# Interface mutations in a minibinder against a BlaI/MecI/CopY family regulator

The target was a BlaI/MecI/CopY family transcriptional regulator from Planctomycetota.

Target sequence: MPDPQGTLTAAQYEIMVVVWDAGDAGVGVTDIWQATAGRREVARTTVLNLVDRLEKRGWLRRTADGNSYRYTAAIPRSQAESKLASGFLSEFFDGSAVQMVQSLLGSDELSGADIGKLRRLLDEASKARSSSATDDAKGQPPPKGGQS

Starting binder sequence: MKLTREELEEAVDATKRGDFDKASRYFIRLILSGDLAAMLYFQGKLTKEERKRLKREFKRRNR

The predicted pose of the binder on its target:
Amino acid sequence: MPDPQGTLTAAQYEIMVVVWDAGDAGVGVTDIWQATAGRREVARTTVLNLVDRLEKRGWLRRTADGNSYRYTAAIPRSQAESKLASGFLSEFFDGSAVQMVQSLLGSDELSGADIGKLRRLLDEASKARSSSATDDAKGQPPPKGGQS
Amino acid sequence: MKLTREELEEAVDATKRGDFDKASRYFIRLILSGDLAAMLYFQGKLTKEERKRLKREFKRRNR
Repeated sequence: MPDPQGTLTAAQYEIMVVVWDAGDAGVGVTDIWQATAGRREVARTTVLNLVDRLEKRGWLRRTADGNSYRYTAAIPRSQAESKLASGFLSEFFDGSAVQMVQSLLGSDELSGADIGKLRRLLDEASKARSSSATDDAKGQPPPKGGQS
Repeated sequence: MKLTREELEEAVDATKRGDFDKASRYFIRLILSGDLAAMLYFQGKLTKEERKRLKREFKRRNR
């Protein structure tokens, strides 16, 4: 599967939410348009162009469905949102989560409730990272030939 | 709590005019909200240079 390219605009992210909600059945451009842009009076062809670009960039897949296409997401929502959040971190904090936390802690706007929220998020992230990091692949002997 | 549409627009406008005290306050609320659509909106409304200026301001405030 191709890796999605780049980041998304807010409008493109809204399209992705509609497609993720439709699941494996997929969704056509008219239904995407009605769910995202119908209230804002954006033309259907504008949505078609956004959807086409998302497909070309690897965010969506399409399959033929009569005279039109159905679209499914090429990437699960959780993976996509992690990728987008990482891009935001890169843009404003040089990819440093520590720098982001330092900036937040230096703010006069953080309440005790906000600090508690941040602590819980960090604890959850630490658990997820510890679970991923505990890889017990012990069947692989290290090579010893290159060193004195 | 999520930023209202008006607050999000003001966050963008404050950043563009260099009001970094106000911009920083909105930006922190934006991050804590977890509202990815709003974060992408904010990022997309700023030019590359405007985003760099905000990043430099955060570095300056954090020493």

All structures and effects on binding were computed predictions, not measurements.

## The margins of the hydrophobic interface

The binder bearing L to M at position 36 and R to M at position 51 was predicted to engage the target less tightly than the starting design, which remained the incumbent. M36 still lay against target Y13 and L84 but exchanged E81 for A85. M51 kept its contact with target F92 and lost the salt bridge to E91, while binder F27, F42 and Q43 lost contacts with target F92 or F93. A looser fit around these rings may explain the decline, but neither mutation was tested alone.

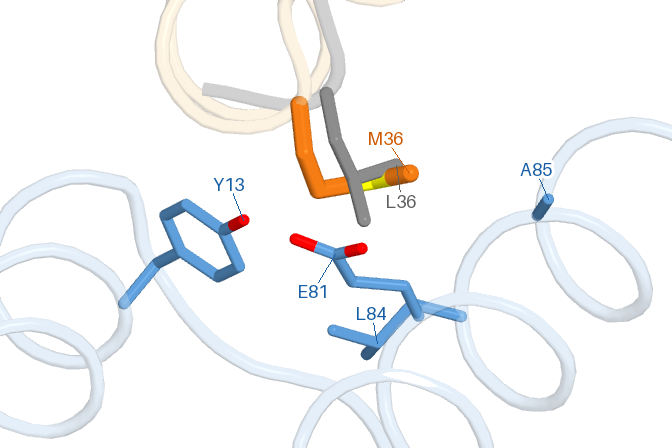
L to M at binder position 36, with the old side chain in gray, the new one in orange, and target Y13, E81, L84 and A85 in blue. These views use one predicted model apiece and draw its polar contacts as dashes; the description keeps to bonds found in a majority of the models.

The mutant with I to Y at position 28 and R to W at position 51 was modelled as roughly equivalent to the incumbent in binding and was set aside. I28 had touched target L104 and L110, whereas Y28 lay along S103, L104, S107 and E109 and hydrogen-bonded to the S103 backbone. W51 gave up the salt bridge to target E91 and rested against F88 and F92. Gains and losses may have cancelled.

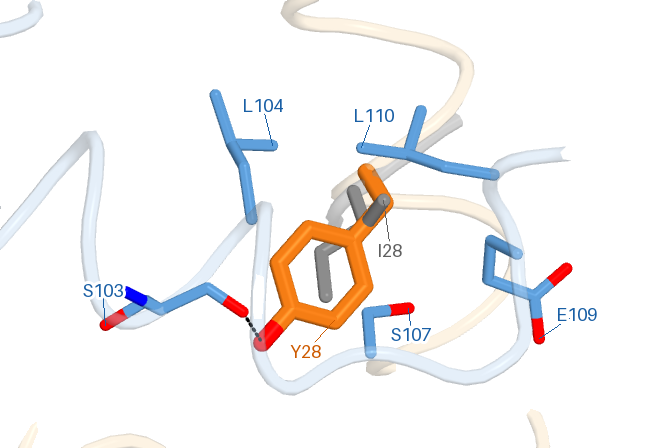
I to Y at binder position 28, with target S103, L104, S107, E109 and L110.

For R to K at position 51, predicted affinity was essentially flat, and arginine was retained. Lysine reproduced both the contact with target F92 and the salt bridge to E91. Either residue offers an aliphatic stem and a positive tip, which probably suits a site where an aromatic ring adjoins an acid.

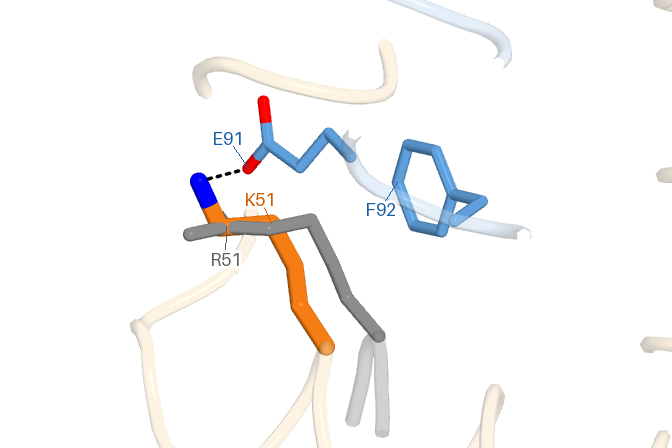
R to K at binder position 51, with target E91 and F92.

The model suggested that K to E at position 55 left affinity about where it was, so the incumbent stood. Glutamate still leaned on target F92, but the salt bridge to target D94 gave way to a close approach of like charges. That bridge apparently contributed little here, perhaps because binder K59 also paired with D94.

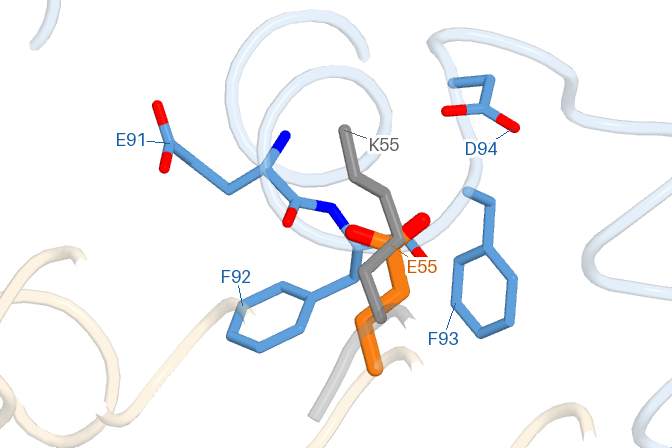
K to E at binder position 55, with target E91, F92, F93 and D94.

The predicted effect of L to K at position 32 on binding was an improvement, and this mutant became the incumbent. Leucine had placed a nonpolar side chain against the acidic target D114. Lysine formed a salt bridge with that residue and a hydrogen bond to the backbone of target E109, while binder R29 replaced R25 in resting against E109. A better chemical match to this acidic margin was the likely cause.

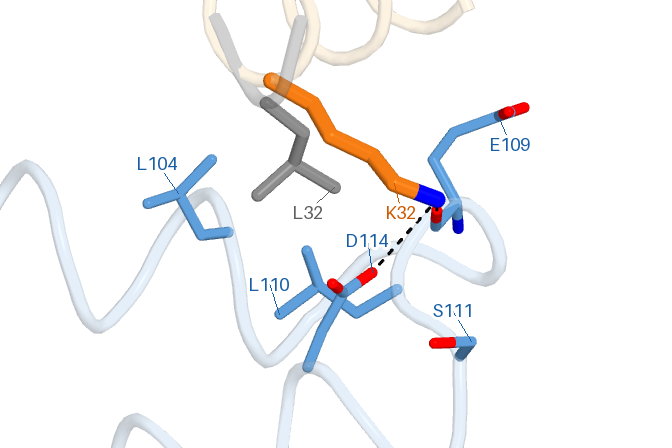
L to K at binder position 32, with target L104, E109, L110, S111 and D114.

## On and away from the target's phenylalanine cluster

The binder bearing Q to K at position 43 and F to I at position 58 was predicted to engage the target more tightly than the incumbent, and both mutations were carried forward with K32. In the preceding model, Q43 had touched target F88; K43 instead lay against E91 and F92, bringing a positive charge toward the acid without forming a salt bridge. I58 preserved the contact with target F93, and binder I31 newly reached target M100. The benefit could not be assigned to either mutation alone.

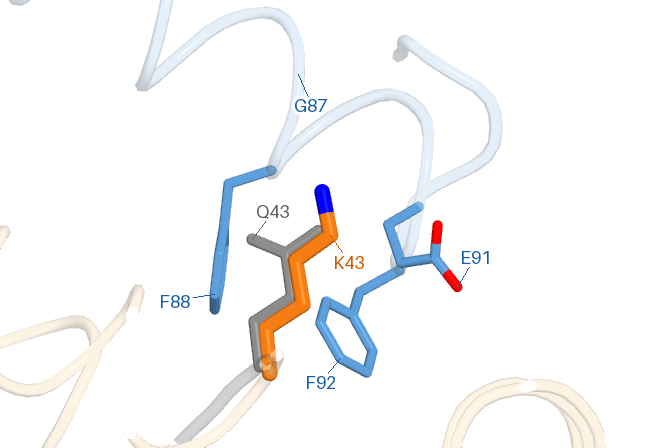
Q to K at binder position 43, with target G87, F88, E91 and F92.

Set against this new incumbent, the mutant with I to V at position 31 and K to E at position 43 was computed to be a comparable binder and was not adopted. The smaller V31 still met target F88, M100 and L104 and added F93. E43 stayed against target E91 and F92 despite sharing the charge of E91. Unless valine masked a penalty, a positive charge at position 43 was dispensable.

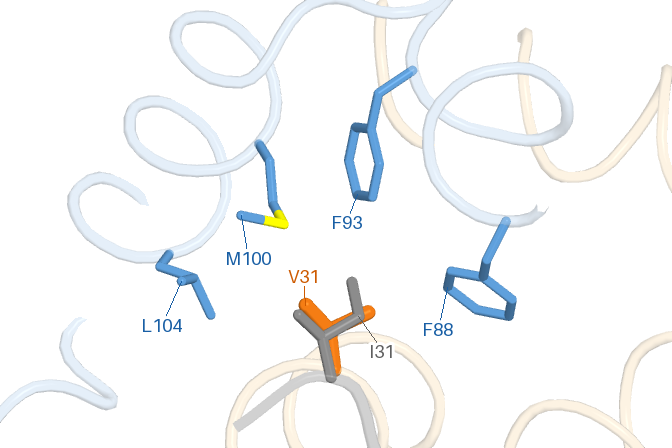
I to V at binder position 31, with target F88, F93, M100 and L104.

With E to K at position 6, computed affinity registered no clear change, and glutamate stayed. This position lay in the binder's first helix, and neither side chain made a lasting contact with the target, consistent with the indifference to charge reversal.

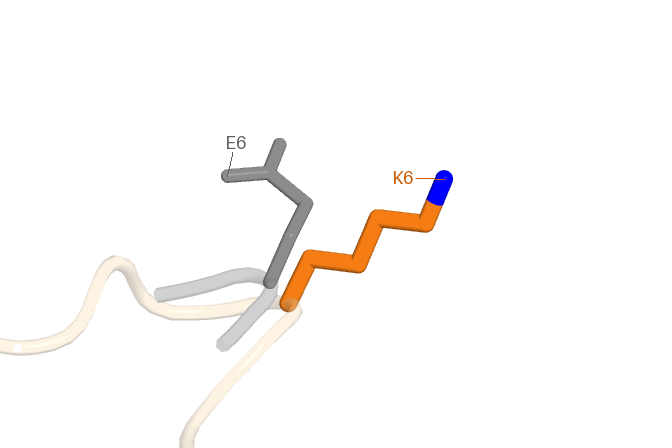
E to K at binder position 6, with no target residue near enough to be drawn.

The model suggested that K to T at position 43 together with L to Q at position 54 left affinity far lower than before, and the pair was discarded. T43 touched target F92 but no longer E91, and Q54 remained against F92 as leucine had. These modest contact changes did not explain so large a drop. Setting a polar amide against the ring in place of leucine may have been costly, although the shorter side chain at position 43 could also have contributed.

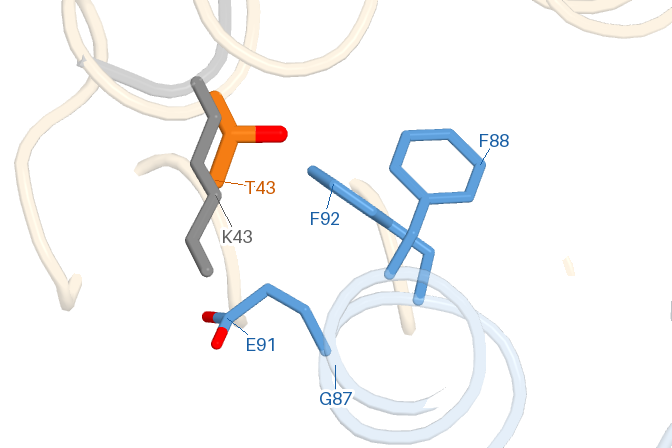
K to T at binder position 43, with target G87, F88, E91 and F92.

## The aromatic surfaces at target Y13 and F92

The modelled effect of A to G at position 37 on binding was about neutral, and alanine was kept. Its methyl group, in the binder's third helix, had rested on target Y13, whereas glycine only grazed A10 and Y13. The methyl contact therefore seemed to add little.

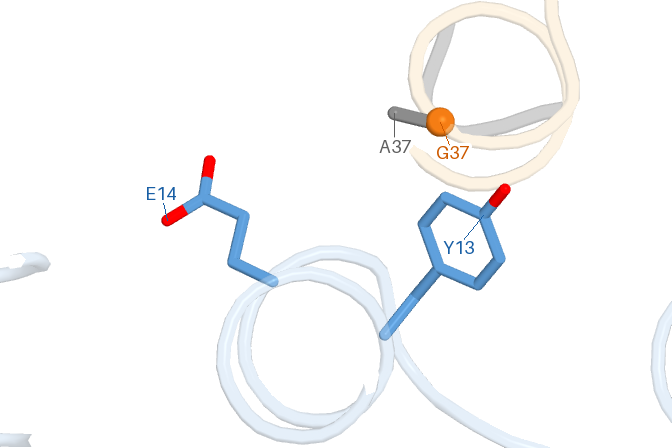
A to G at binder position 37, with target Y13 and E14.

The binder bearing F to N at position 27 and F to M at position 42 was predicted to engage the target far less tightly than the incumbent and was dropped. F27 had nestled against target F88, F92 and F93, but the small, polar asparagine merely brushed F88 and F92. Position 42 went from a marginal contact with target F92 to no persistent contact. The lost aromatic packing at position 27 was the more plausible cause, though it was not isolated.

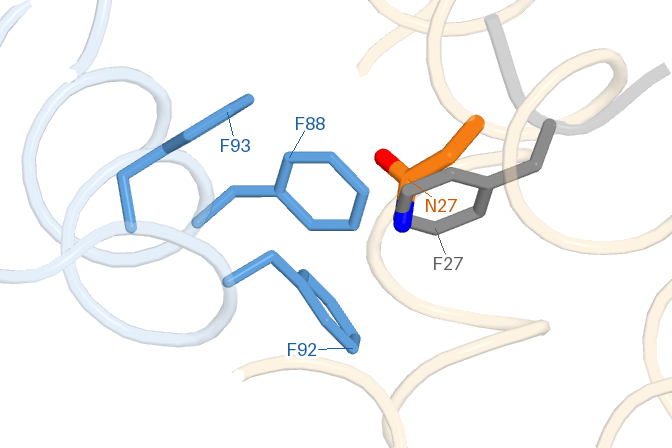
F to N at binder position 27, with target F88, F92 and F93.

The mutant with A to L at position 37 and K to E at position 55 was modelled as a much weaker binder than the incumbent, which stayed in place. L37 extended beyond target Y13 to A10 and E14. E55 again replaced the salt bridge to target D94 with like charges, and binder I28 and I31 lost touch with target E109 and M100, respectively. Because E55 alone had been tolerated, albeit in an earlier background, the result hinted that bulk at position 37 disturbed the seating of the binder.

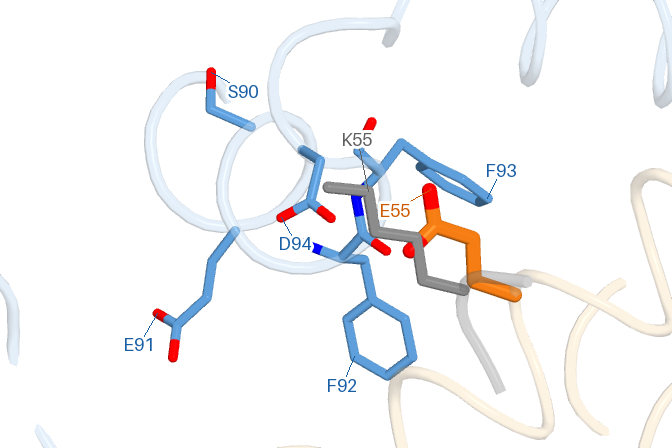
K to E at binder position 55, with target S90, E91, F92, F93 and D94.

For L to A at position 40, predicted affinity was sharply down, and leucine was retained. L40 had spanned target L8, A10, Y13 and L84, linking the N-terminal region to a helix distant in sequence. Alanine made only glancing contact with target L8, T9 and A10. This single mutation identified L40 as an anchor in the model, most likely because it filled a hydrophobic site that a methyl group could not.

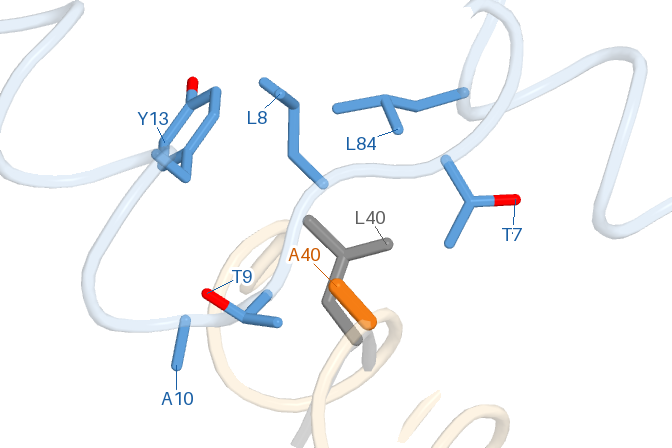
L to A at binder position 40, with target T7, L8, T9, A10, Y13 and L84.

The model suggested that A to V at position 37 with R to Y at position 51 left affinity far lower than before, and neither was kept. V37 touched target Y13 as alanine had. Y51 held on to target F92 but lost the salt bridge to E91, from which binder K43 also withdrew. The earlier mutant containing W51 had lacked that bridge at no net cost, so its loss was an incomplete explanation. Branched valine may also have fitted poorly at position 37, in line with the mutant containing L37.

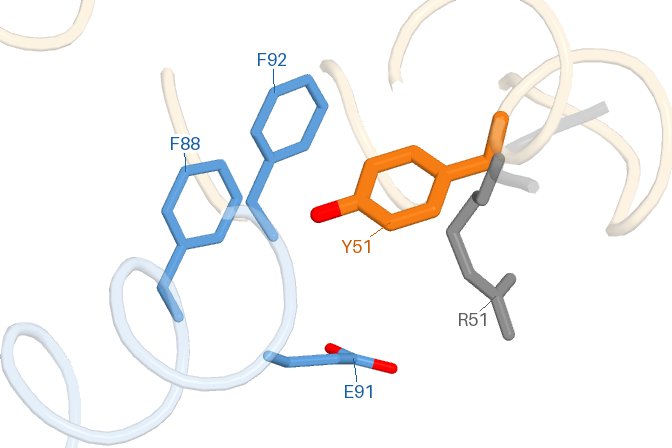
R to Y at binder position 51, with target F88, E91 and F92.

## The binder's second and fourth helices

The computed effect of F to W at position 27 on binding was a reduction, and the incumbent was unchanged. Tryptophan maintained contact with target F92 and F93 but lost F88. New contacts from binder L40 to target F88 and from binder I58 to target F92 did not compensate. Aromatic character alone thus appeared insufficient, with the smaller phenyl ring probably matching the shape of the cluster better.

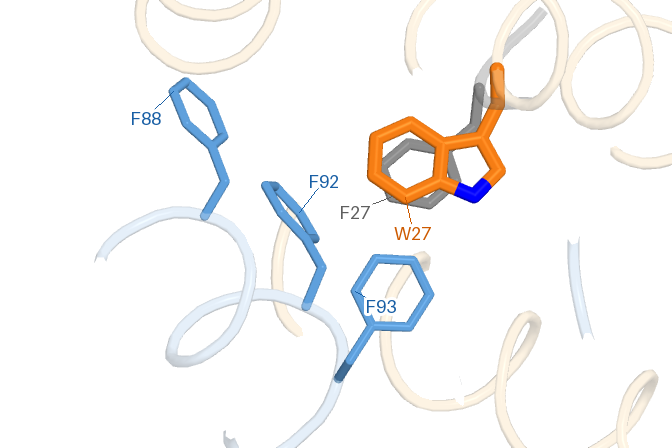
F to W at binder position 27, with target F88, F92 and F93.

The binder bearing I to N at position 31 and K to R at position 55 was predicted to engage the target far less tightly than the incumbent and was rejected. I31 had sat against target F88, M100 and L104, whereas asparagine scarcely reached F88, F93 and L104. R55 stayed on target F92 and traded the D94 salt bridge for a hydrogen bond to the E91 backbone. Since mutants with V31 or without that bridge had been tolerated, a polar group in the hydrophobic site at position 31 was the likelier cause.

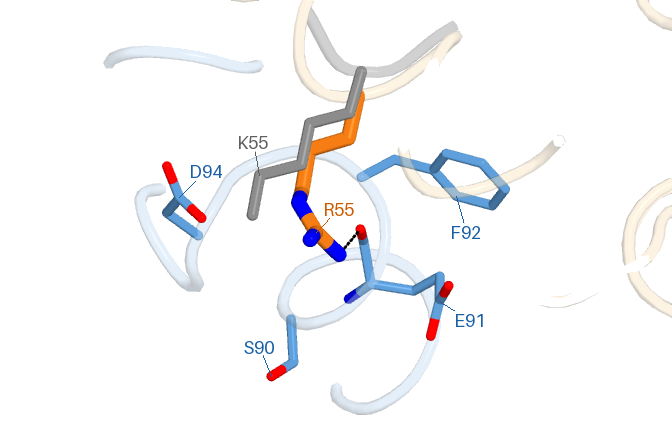
K to R at binder position 55, with target S90, E91, F92 and D94.

The mutant with I to A at position 28 and R to E at position 56 was modelled as a stronger binder than the incumbent and replaced it. I28 had by then lain against the polar target residues S103, S107 and E109, of which alanine retained only E109. Neither residue at position 56 touched the target consistently, and the contacts did not explain the gain. Removing hydrophobic bulk from a polar surface may have helped, as may an indirect effect of the charge reversal.

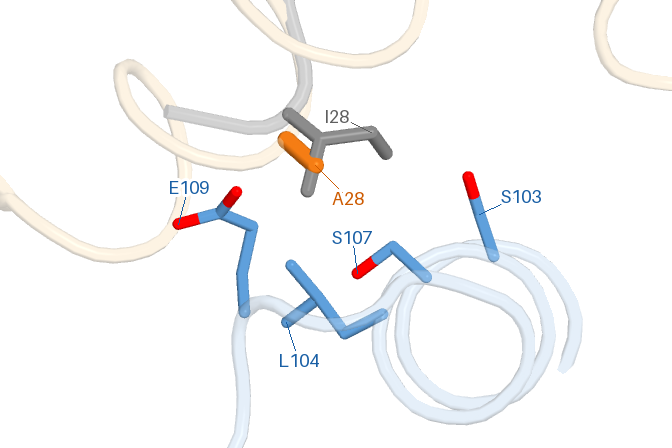
I to A at binder position 28, with target S103, L104, S107 and E109.

## The interface as a whole

This last mutant was the best design overall and was predicted to bind far more strongly than the starting design. It carried I to A at position 28, L to K at position 32, Q to K at position 43, R to E at position 56 and F to I at position 58.

Final binder sequence: MKLTREELEEAVDATKRGDFDKASRYFARLIKSGDLAAMLYFKGKLTKEERKRLKEEIKRRNR

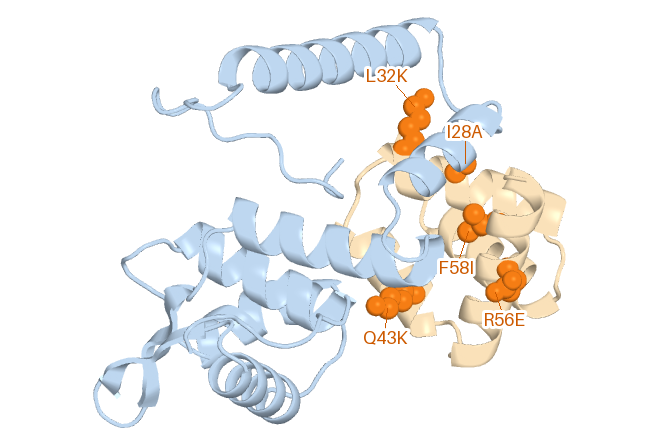
The final complex, with the target in pale blue, the binder in pale orange and the side chains that differ from the start as orange spheres.

The predictions favored a hydrophobic center matched in shape to the target. Phenylalanine was preferred at binder position 27, against target F88, F92 and F93, as was isoleucine or valine at position 31, against target F88, M100 and L104. Binder L40 anchored the site around target Y13, and binder L54 probably supported the contact with target F92.

At the margins, the clearest predicted gain came from lysine at position 32, facing target D114 and the E109 backbone. Binder K43 with I58, and A28 with E56, were favored as pairs, with their individual contributions unresolved. Arginine and lysine served about equally at position 51 beside target E91, whereas the salt bridge from position 55 appeared optional.

The predictions argued against shortening binder L40 to alanine or enlarging F27 to tryptophan. With less certainty, because the evidence came from double mutants, they also disfavored polar side chains at binder positions 27, 31 and 54, and residues bulkier than alanine at position 37.